Replacements in a minibinder against a halobacterial Pcc1-like subunit

The target was the Pcc1-like subunit of the KEOPS complex from Halobacteria, or possibly one domain of it. Its site combined a strand available for backbone pairing with a neighbouring helical surface of hydrophobic, polar and charged side chains.

Target sequence: MARAHDAVLSFSFEDERRARIVERSVRPEVGQIAGDRTTASLDREGETVTVTVSADDLVALRAGINTWSTLVSVGERADAVATGRY

Starting binder, 94 residues: QKYYIAAPIFEPNPDGSTRRVEFEISTKSEREIEVAAYLFEYAQVLLLRESARGFSPEEKKAIDKRFEKAEKRLDKALEELAEEEEEEEEEEEQ

Structure prediction before any mutation:
């Protein structure tokens, strides 16, 4: 591992289709948000979207957690509006 | 060598349902696990703030106050960790 710390956030959705929509909303940001002190990867397995943030220190890890939690939340809201479910 | 701490974060929705986020942090020292516990609390309140749609003004104010407390606790824990790491470096140089 190139960095000292990892944070793994696994978001469970109601079904696989919703997880795929959120994944597609968030994936374009993976390469654009990586910074000098952090990197991130995105994976989906079934109904679960997993974001892994790797950081040089816990301060940087906090910043990465902020960023990716927000992005997933925004993607999830966009899906709810598009489907008319919420 | 890595040390792991994992816990679920539950994100309540205004409709009464909850969403589960599995959250794991890895660190290089056991001491950092103690700091990671404050990071878990911080992340839980952060997720609550991000999902604050439909909350009353009173609920949003309470969430903001909780976030400020979690942030201050995390900041203090990070400062203490940095001080301890400096102290350990001095002892190793003796």
């Amino acid at each position: 591992m190139a960095r000292a710390h990892d944070a793994v956030l696994s978001f469970s959705f109601e079904d696989e289709r919703r997880a795929r929509i959120v994944e597609r909303s968030v994936r374009p940001e993976v390469g654009q948000i990586a910074g000098d002190r952090t990197t991130a990867s995105l994976d989906r397995e079934g109904e679960t979207v997993t974001v892994t943030v790797s950081a040089d220190d816990l301060v940087a890890l906090r910043a990465g957690i902020n960023t990716w939690s927000t992005l997933v939340s925004v993607g999830e809201r966009a899906d709810a509006v598009a489907t008319g479910r919420y | 060598q890595k040390y792991y701490i994992a816990a679920p974060i539950f994100e309540p929705n205004p409709d009464g349902s909850t969403r589960r986020v599995e959250f794991e942090i890895s660190t290089k020292s056991e001491r950092e696990i103690e700091v990671a516990a404050y990071l878990f609390e911080y992340a839980q309140v952060l997720l609550l703030r991000e999902s604050a749609r439909g909350f009353s003004p009173e609920e949003k104010k309470a969430i903001d106050k909780r976030f400020e407390k979690a942030e201050k606790r995390l900041d203090k824990a990070l400062e203490e960790l940095a001080e301890e790491e400096e102290e350990e470096e001095e002892e190793e140089e003796q």

All structures and binding outcomes here came from computational prediction, and none was measured in an experiment.

At the start, the binder's second strand paired with target Asp6, Val8, Ser10 and Ser12. Its first helix lay along the target's helical surface, and its second helix reached target Leu58, Val59 and Arg62. Each mutant carried one or more binder replacements, made on the running best and compared with it.

The modelled interface after p.Glu22Lys was plausibly less stable, and the replacement was dropped. Either residue at this second-strand position made the backbone hydrogen bond to target Ser10. Binder Thr27 lost its contact with target His5, but the local contacts did not explain the cost of reversing the charge.

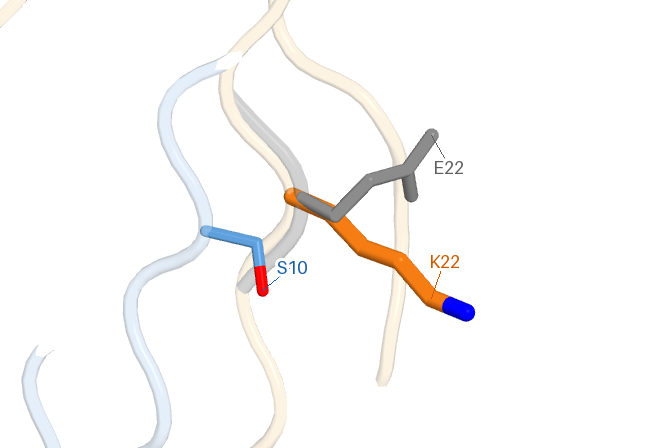
Binder p.Glu22Lys beside target Ser10, with the old side chain gray, the new one orange and the target residue blue. These views use one predicted model apiece and draw its polar contacts as dashes; the text goes by what most predictions agree on, which may be fewer bonds.

The pair p.Arg20Tyr and p.Leu74Trp seemed to hurt predicted binding badly and was discarded. Binder Arg20 had paired with the backbone of target Ser12, while Leu74, in the second helix, had rested against target Arg62. The mutant could not be placed reliably on the target, and neither replacement could be blamed alone.

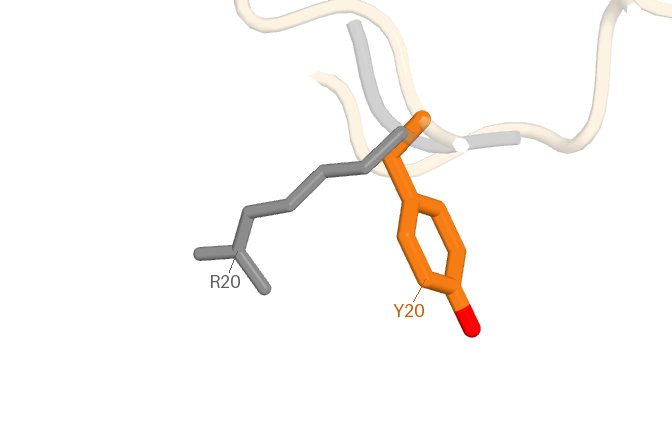
Binder p.Arg20Tyr, with no target residue near enough to be drawn.

With p.Lys2Met, p.Lys28Trp and p.Glu32Asn, binding was expected to decrease, so the running best stood. Methionine at loop position 2 gave up the salt bridge to target Asp6. Binder Trp28 still touched target Ala4, and Asn32, in the first helix, kept target Leu58 and added His5. The lost charge pair was one possible cause among several changes.

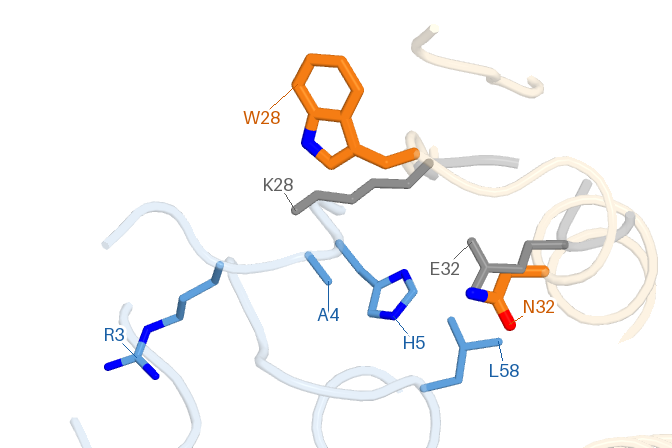
Binder p.Glu32Asn and p.Lys28Trp with target Arg3, Ala4, His5 and Leu58.

The p.Ser26Ala mutant looked like a step backward in the prediction and was set aside. Strand pairing with target Asp6 survived, but alanine lacked the hydroxyl that had made an additional hydrogen bond to that residue's backbone. That bond probably helped secure this end of the strand in the starting design.

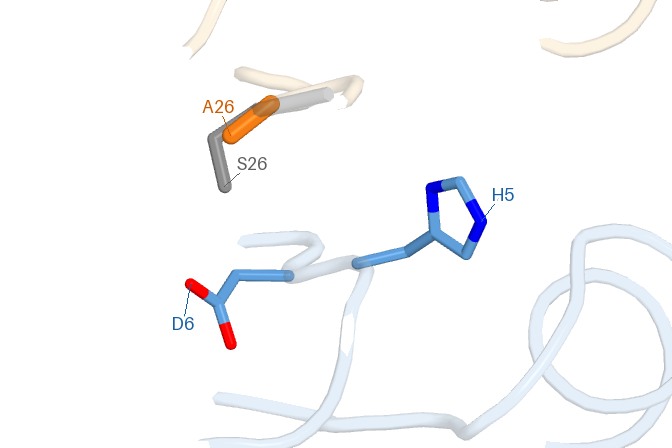
Binder p.Ser26Ala with target His5 and Asp6.

The computed binding call for p.Lys28Leu with p.Leu74Asn was a large loss, and neither was kept. Binder Lys28 had touched target Ala4 and Leu74 had touched target Arg62, but the mutant had no dependable placement. Both mutants altering Leu74 had fared very poorly, which suggested that leucine suited the arginine's aliphatic stem, although each carried a second replacement.

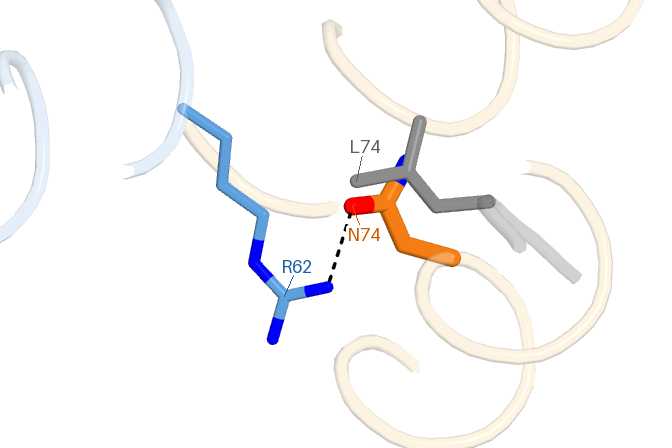
Binder p.Leu74Asn with target Arg62.

After p.Leu39Lys, the predicted interface was plausibly far less stable, so leucine stayed. From the first helix it had nestled against target Leu61, Arg62 and Ile65. No reliable complex emerged with lysine, probably because it put a positive charge into a largely hydrophobic patch beside an arginine.

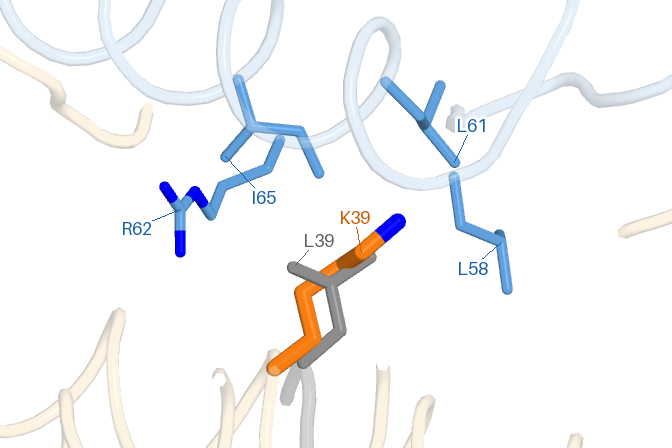
Binder p.Leu39Lys laid onto the earlier pose, with target Leu58, Leu61, Arg62 and Ile65.

The replacement p.Gly54Tyr seemed to help predicted binding and entered the running best. Glycine at this first-helix position had made no steady contact, and tyrosine only grazed target Glu76. Elsewhere, binder Arg19 traded its salt bridge with target Glu76 for contact with Phe13, and packing was gained on target Leu9 and Ile65 but lost on Leu61. Removing a flexible glycine may have steadied the helix, as the direct contact explained little.

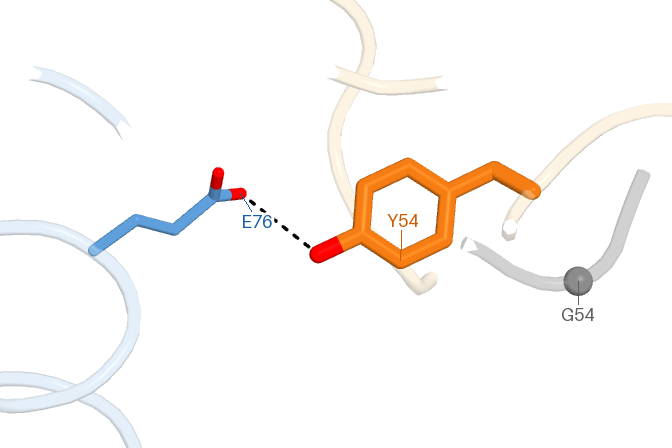
Binder p.Gly54Tyr with target Glu76.

With p.Glu71Tyr, binding was expected to fall sharply, and the mutant was dropped. In the running best, this second-helix glutamate formed a salt bridge with target Arg62. Tyrosine could not supply the negative charge, a likely reason why the binder's placement became uncertain.

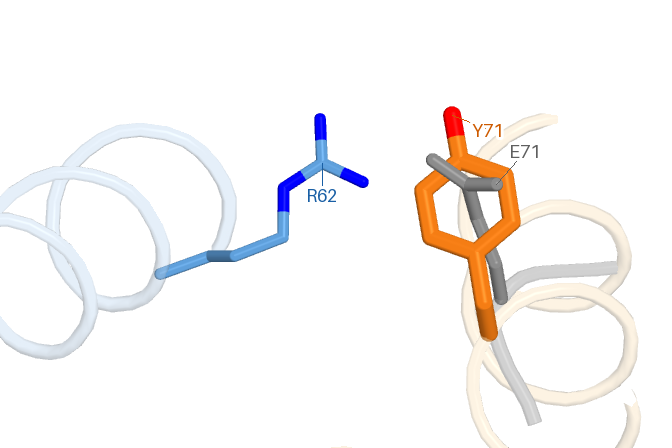
Binder p.Glu71Tyr with target Arg62.

The mutant combining p.Lys28Gln and p.Glu71Arg looked, as modelled, like a long step backward and was not kept. Binder Gln28 preserved the loop's contact with target Ala4, whereas Arg71 lost the bridge to target Arg62 and found no other partner. Together with the preceding mutant, this pointed to a need for an acid at position 71.

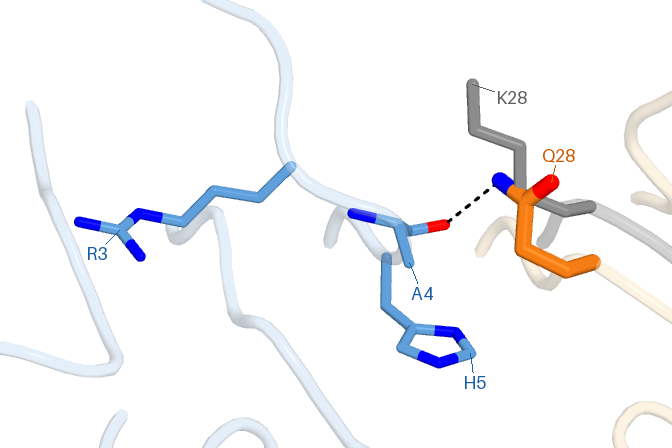
Binder p.Lys28Gln with target Arg3, Ala4 and His5.

The predicted binding call for p.Glu24Ile was a loss, leaving the running best unchanged. Isoleucine generally suits strands, and the backbone bond to target Val8 persisted. Among several changes elsewhere, binder Tyr42 lost its hydrogen bond to target Asn66 and binder Val21 left target Leu9, so the cost may have been indirect.

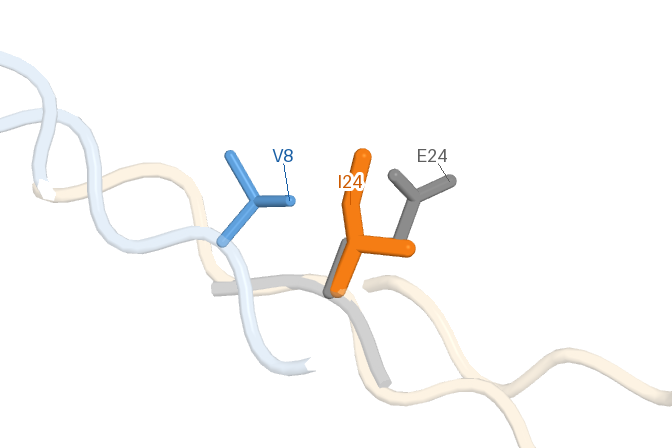
Binder p.Glu24Ile with target Val8.

The modelled interface after p.Glu50Leu was plausibly more stable, and the replacement was carried forward. In the running best, this first-helix glutamate had lain against target Ser69, while leucine reached both Ser69 and Ser73. A neutral side chain may have covered these small residues without the cost of burying a charge. The binder also shifted, gaining a backbone bond from its Thr18 to target Ser12 and losing the bridge from its Lys2 to target Asp6.

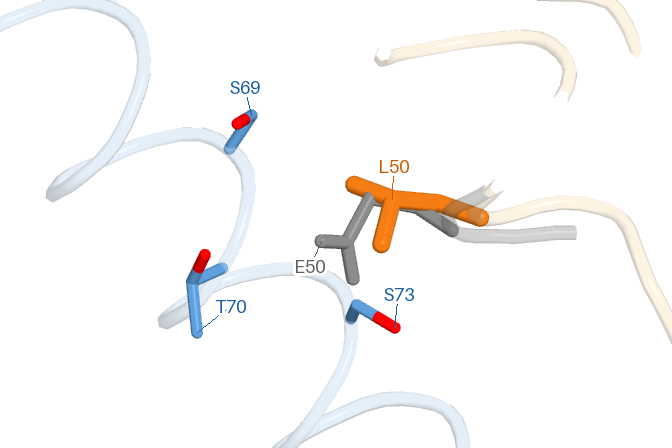
Binder p.Glu50Leu with target Ser69, Thr70 and Ser73, the old binder laid onto the new pose.

Together, p.Glu24Gln, p.Thr27Val and p.Lys28Pro seemed to help predicted binding, and all three joined the running best. Binder Glu24 had paired with target Asp6, bringing two negative charges close. The binder moved again, so that neutral Gln24 paired with target Val8 and binder Lys2 regained its bridge to target Asp6. Positions 27 and 28 had lacked steady contacts, but Val27 now met target His5, and Pro28 met target Ala4 and His5. The gain could not be assigned to any one replacement.

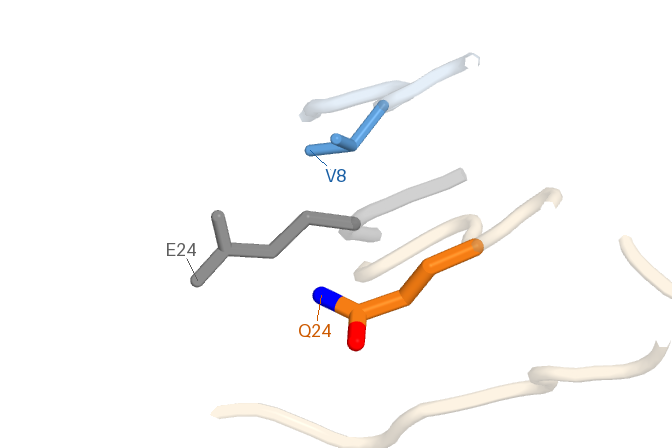
Binder p.Glu24Gln with target Val8, the old binder laid onto the new pose.

With p.Pro28Gly, binding was expected to decrease, and proline was retained. Glycine lost the contacts with target Ala4 and His5, the pose moved, and binder Glu22 no longer paired with target Ser10. Proline's rigid ring may have both supplied packing and held the adjoining strand in register.

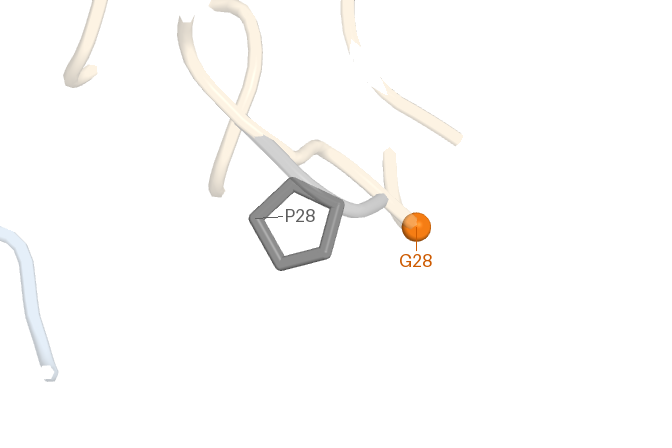
Binder p.Pro28Gly, the old binder laid onto the new pose, with no target residue near enough to be drawn.

The p.Pro28Leu mutant looked like a step backward in the prediction and was discarded. Leucine touched target Ala4 but not His5, and binder Glu32 lost its hydrogen bond to that histidine. Hydrophobic bulk apparently could not stand in for proline's shape in this loop.

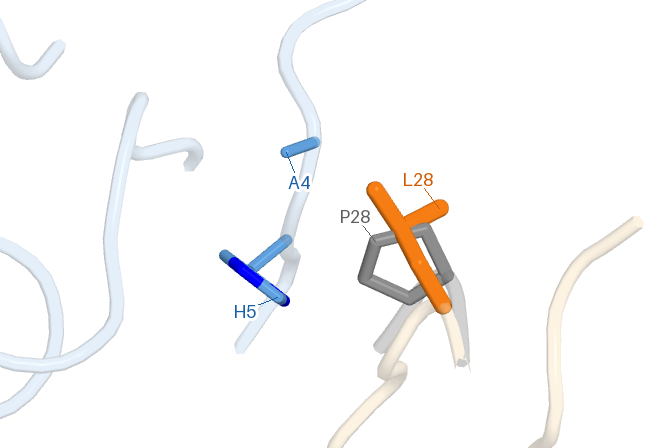
Binder p.Pro28Leu with target Ala4 and His5.

The computed binding call for p.Leu46Tyr was essentially no change, so the running best kept leucine. That first-helix residue had contacted target Ile65 and Asn66. Tyrosine kept Asn66, exchanged Ile65 for Ser69 and formed a hydrogen bond to target Thr70. The new polar contacts may simply have offset the lost hydrophobic one.

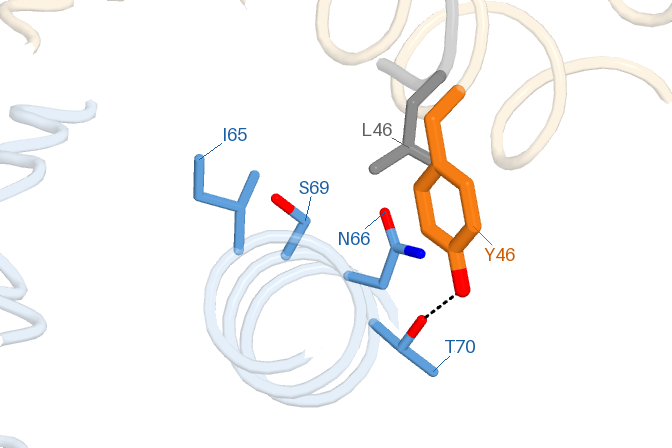
Binder p.Leu46Tyr with target Ile65, Asn66, Ser69 and Thr70.

After p.Glu11Pro and p.Glu32Gly, the predicted interface was plausibly far less stable, and both were dropped. Proline removed a negative charge near target Glu76, while glycine erased a hydrogen bond to target His5 and packing against His5 and Leu58. Proline in the first strand and glycine in the first helix could also have weakened the binder's fold, and these effects could not be separated.

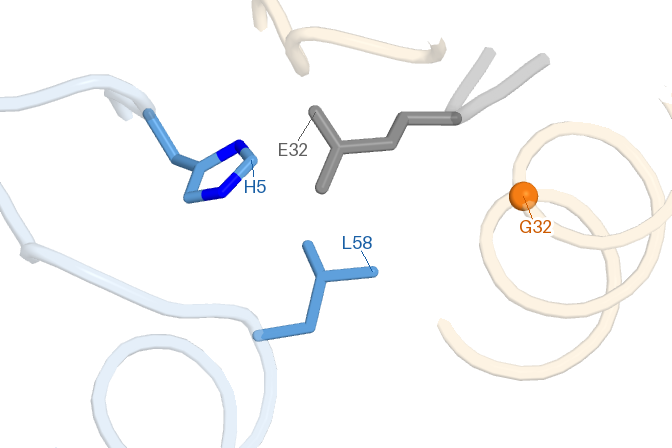
Binder p.Glu32Gly with target His5 and Leu58.

The pair p.Lys2Arg and p.Glu11Val seemed to help predicted binding and was kept. Binder Arg2 maintained the salt bridge to target Asp6 and formed a hydrogen bond to the backbone of target Ala4, a residue lysine had only leaned on. Val11 made no steady contact, but replaced the acid near target Glu76 with a side chain suited to strands. Either or both could have helped.

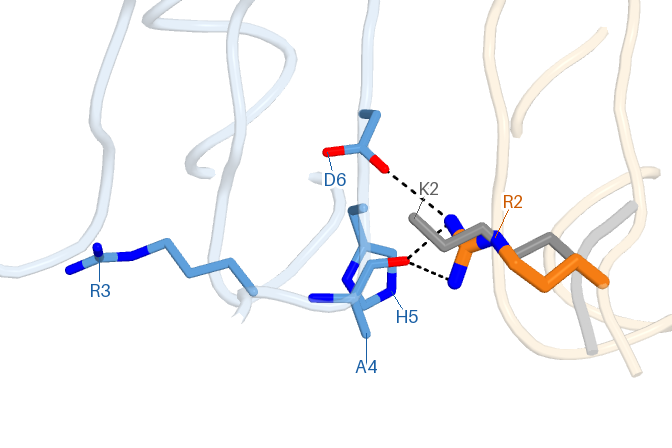
Binder p.Lys2Arg with target Arg3, Ala4, His5 and Asp6.

That mutant was the best design overall, with a confidently modelled interface and far better predicted binding than the start. It carried p.Lys2Arg, p.Glu11Val, p.Glu24Gln, p.Thr27Val, p.Lys28Pro, p.Glu50Leu and p.Gly54Tyr.

Final binder: QRYYIAAPIFVPNPDGSTRRVEFQISVPSEREIEVAAYLFEYAQVLLLRLSARYFSPEEKKAIDKRFEKAEKRLDKALEELAEEEEEEEEEEEQ

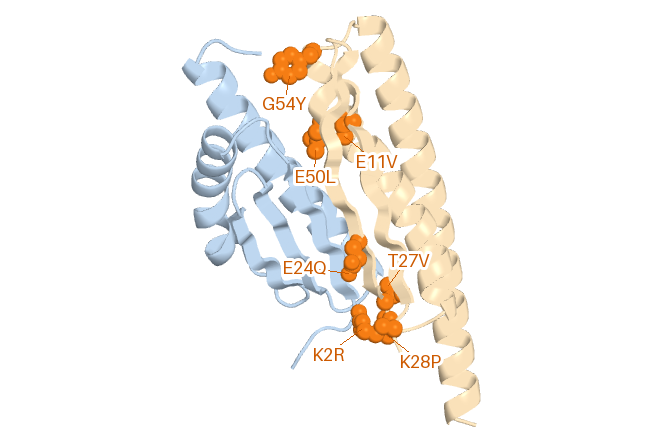
The whole final complex, with the target pale blue, the binder pale orange and side chains that differ from the start as orange spheres.

Overall, the predictions favored a binder strand paired with target Asp6, Val8 and Ser10, with hydrophobic Val21 and Phe23 covering target Phe11, Leu9 and Ile65. At the strand's end they favored proline at binder position 28, against target Ala4 and His5. Support for a basic residue at 2, valine at 11 and 27, glutamine at 24 and glutamate at 32 came only from combined replacements.

On the binder's helices, they favored leucine at 39 in the hydrophobic patch, leucine at 50 over target Ser69 and Ser73, and tyrosine over glycine at 54, while position 46 accepted leucine or tyrosine. Target Arg62 was flanked by binder Glu71, Leu74 and Asp75, with the clearest evidence for the acid at 71. The predictions argued against lysine at 22 or 39, isoleucine at 24, alanine at 26, glycine or leucine at 28 and loss of that acid, and more tentatively against replacing Leu74 or putting proline in a strand and glycine in a helix.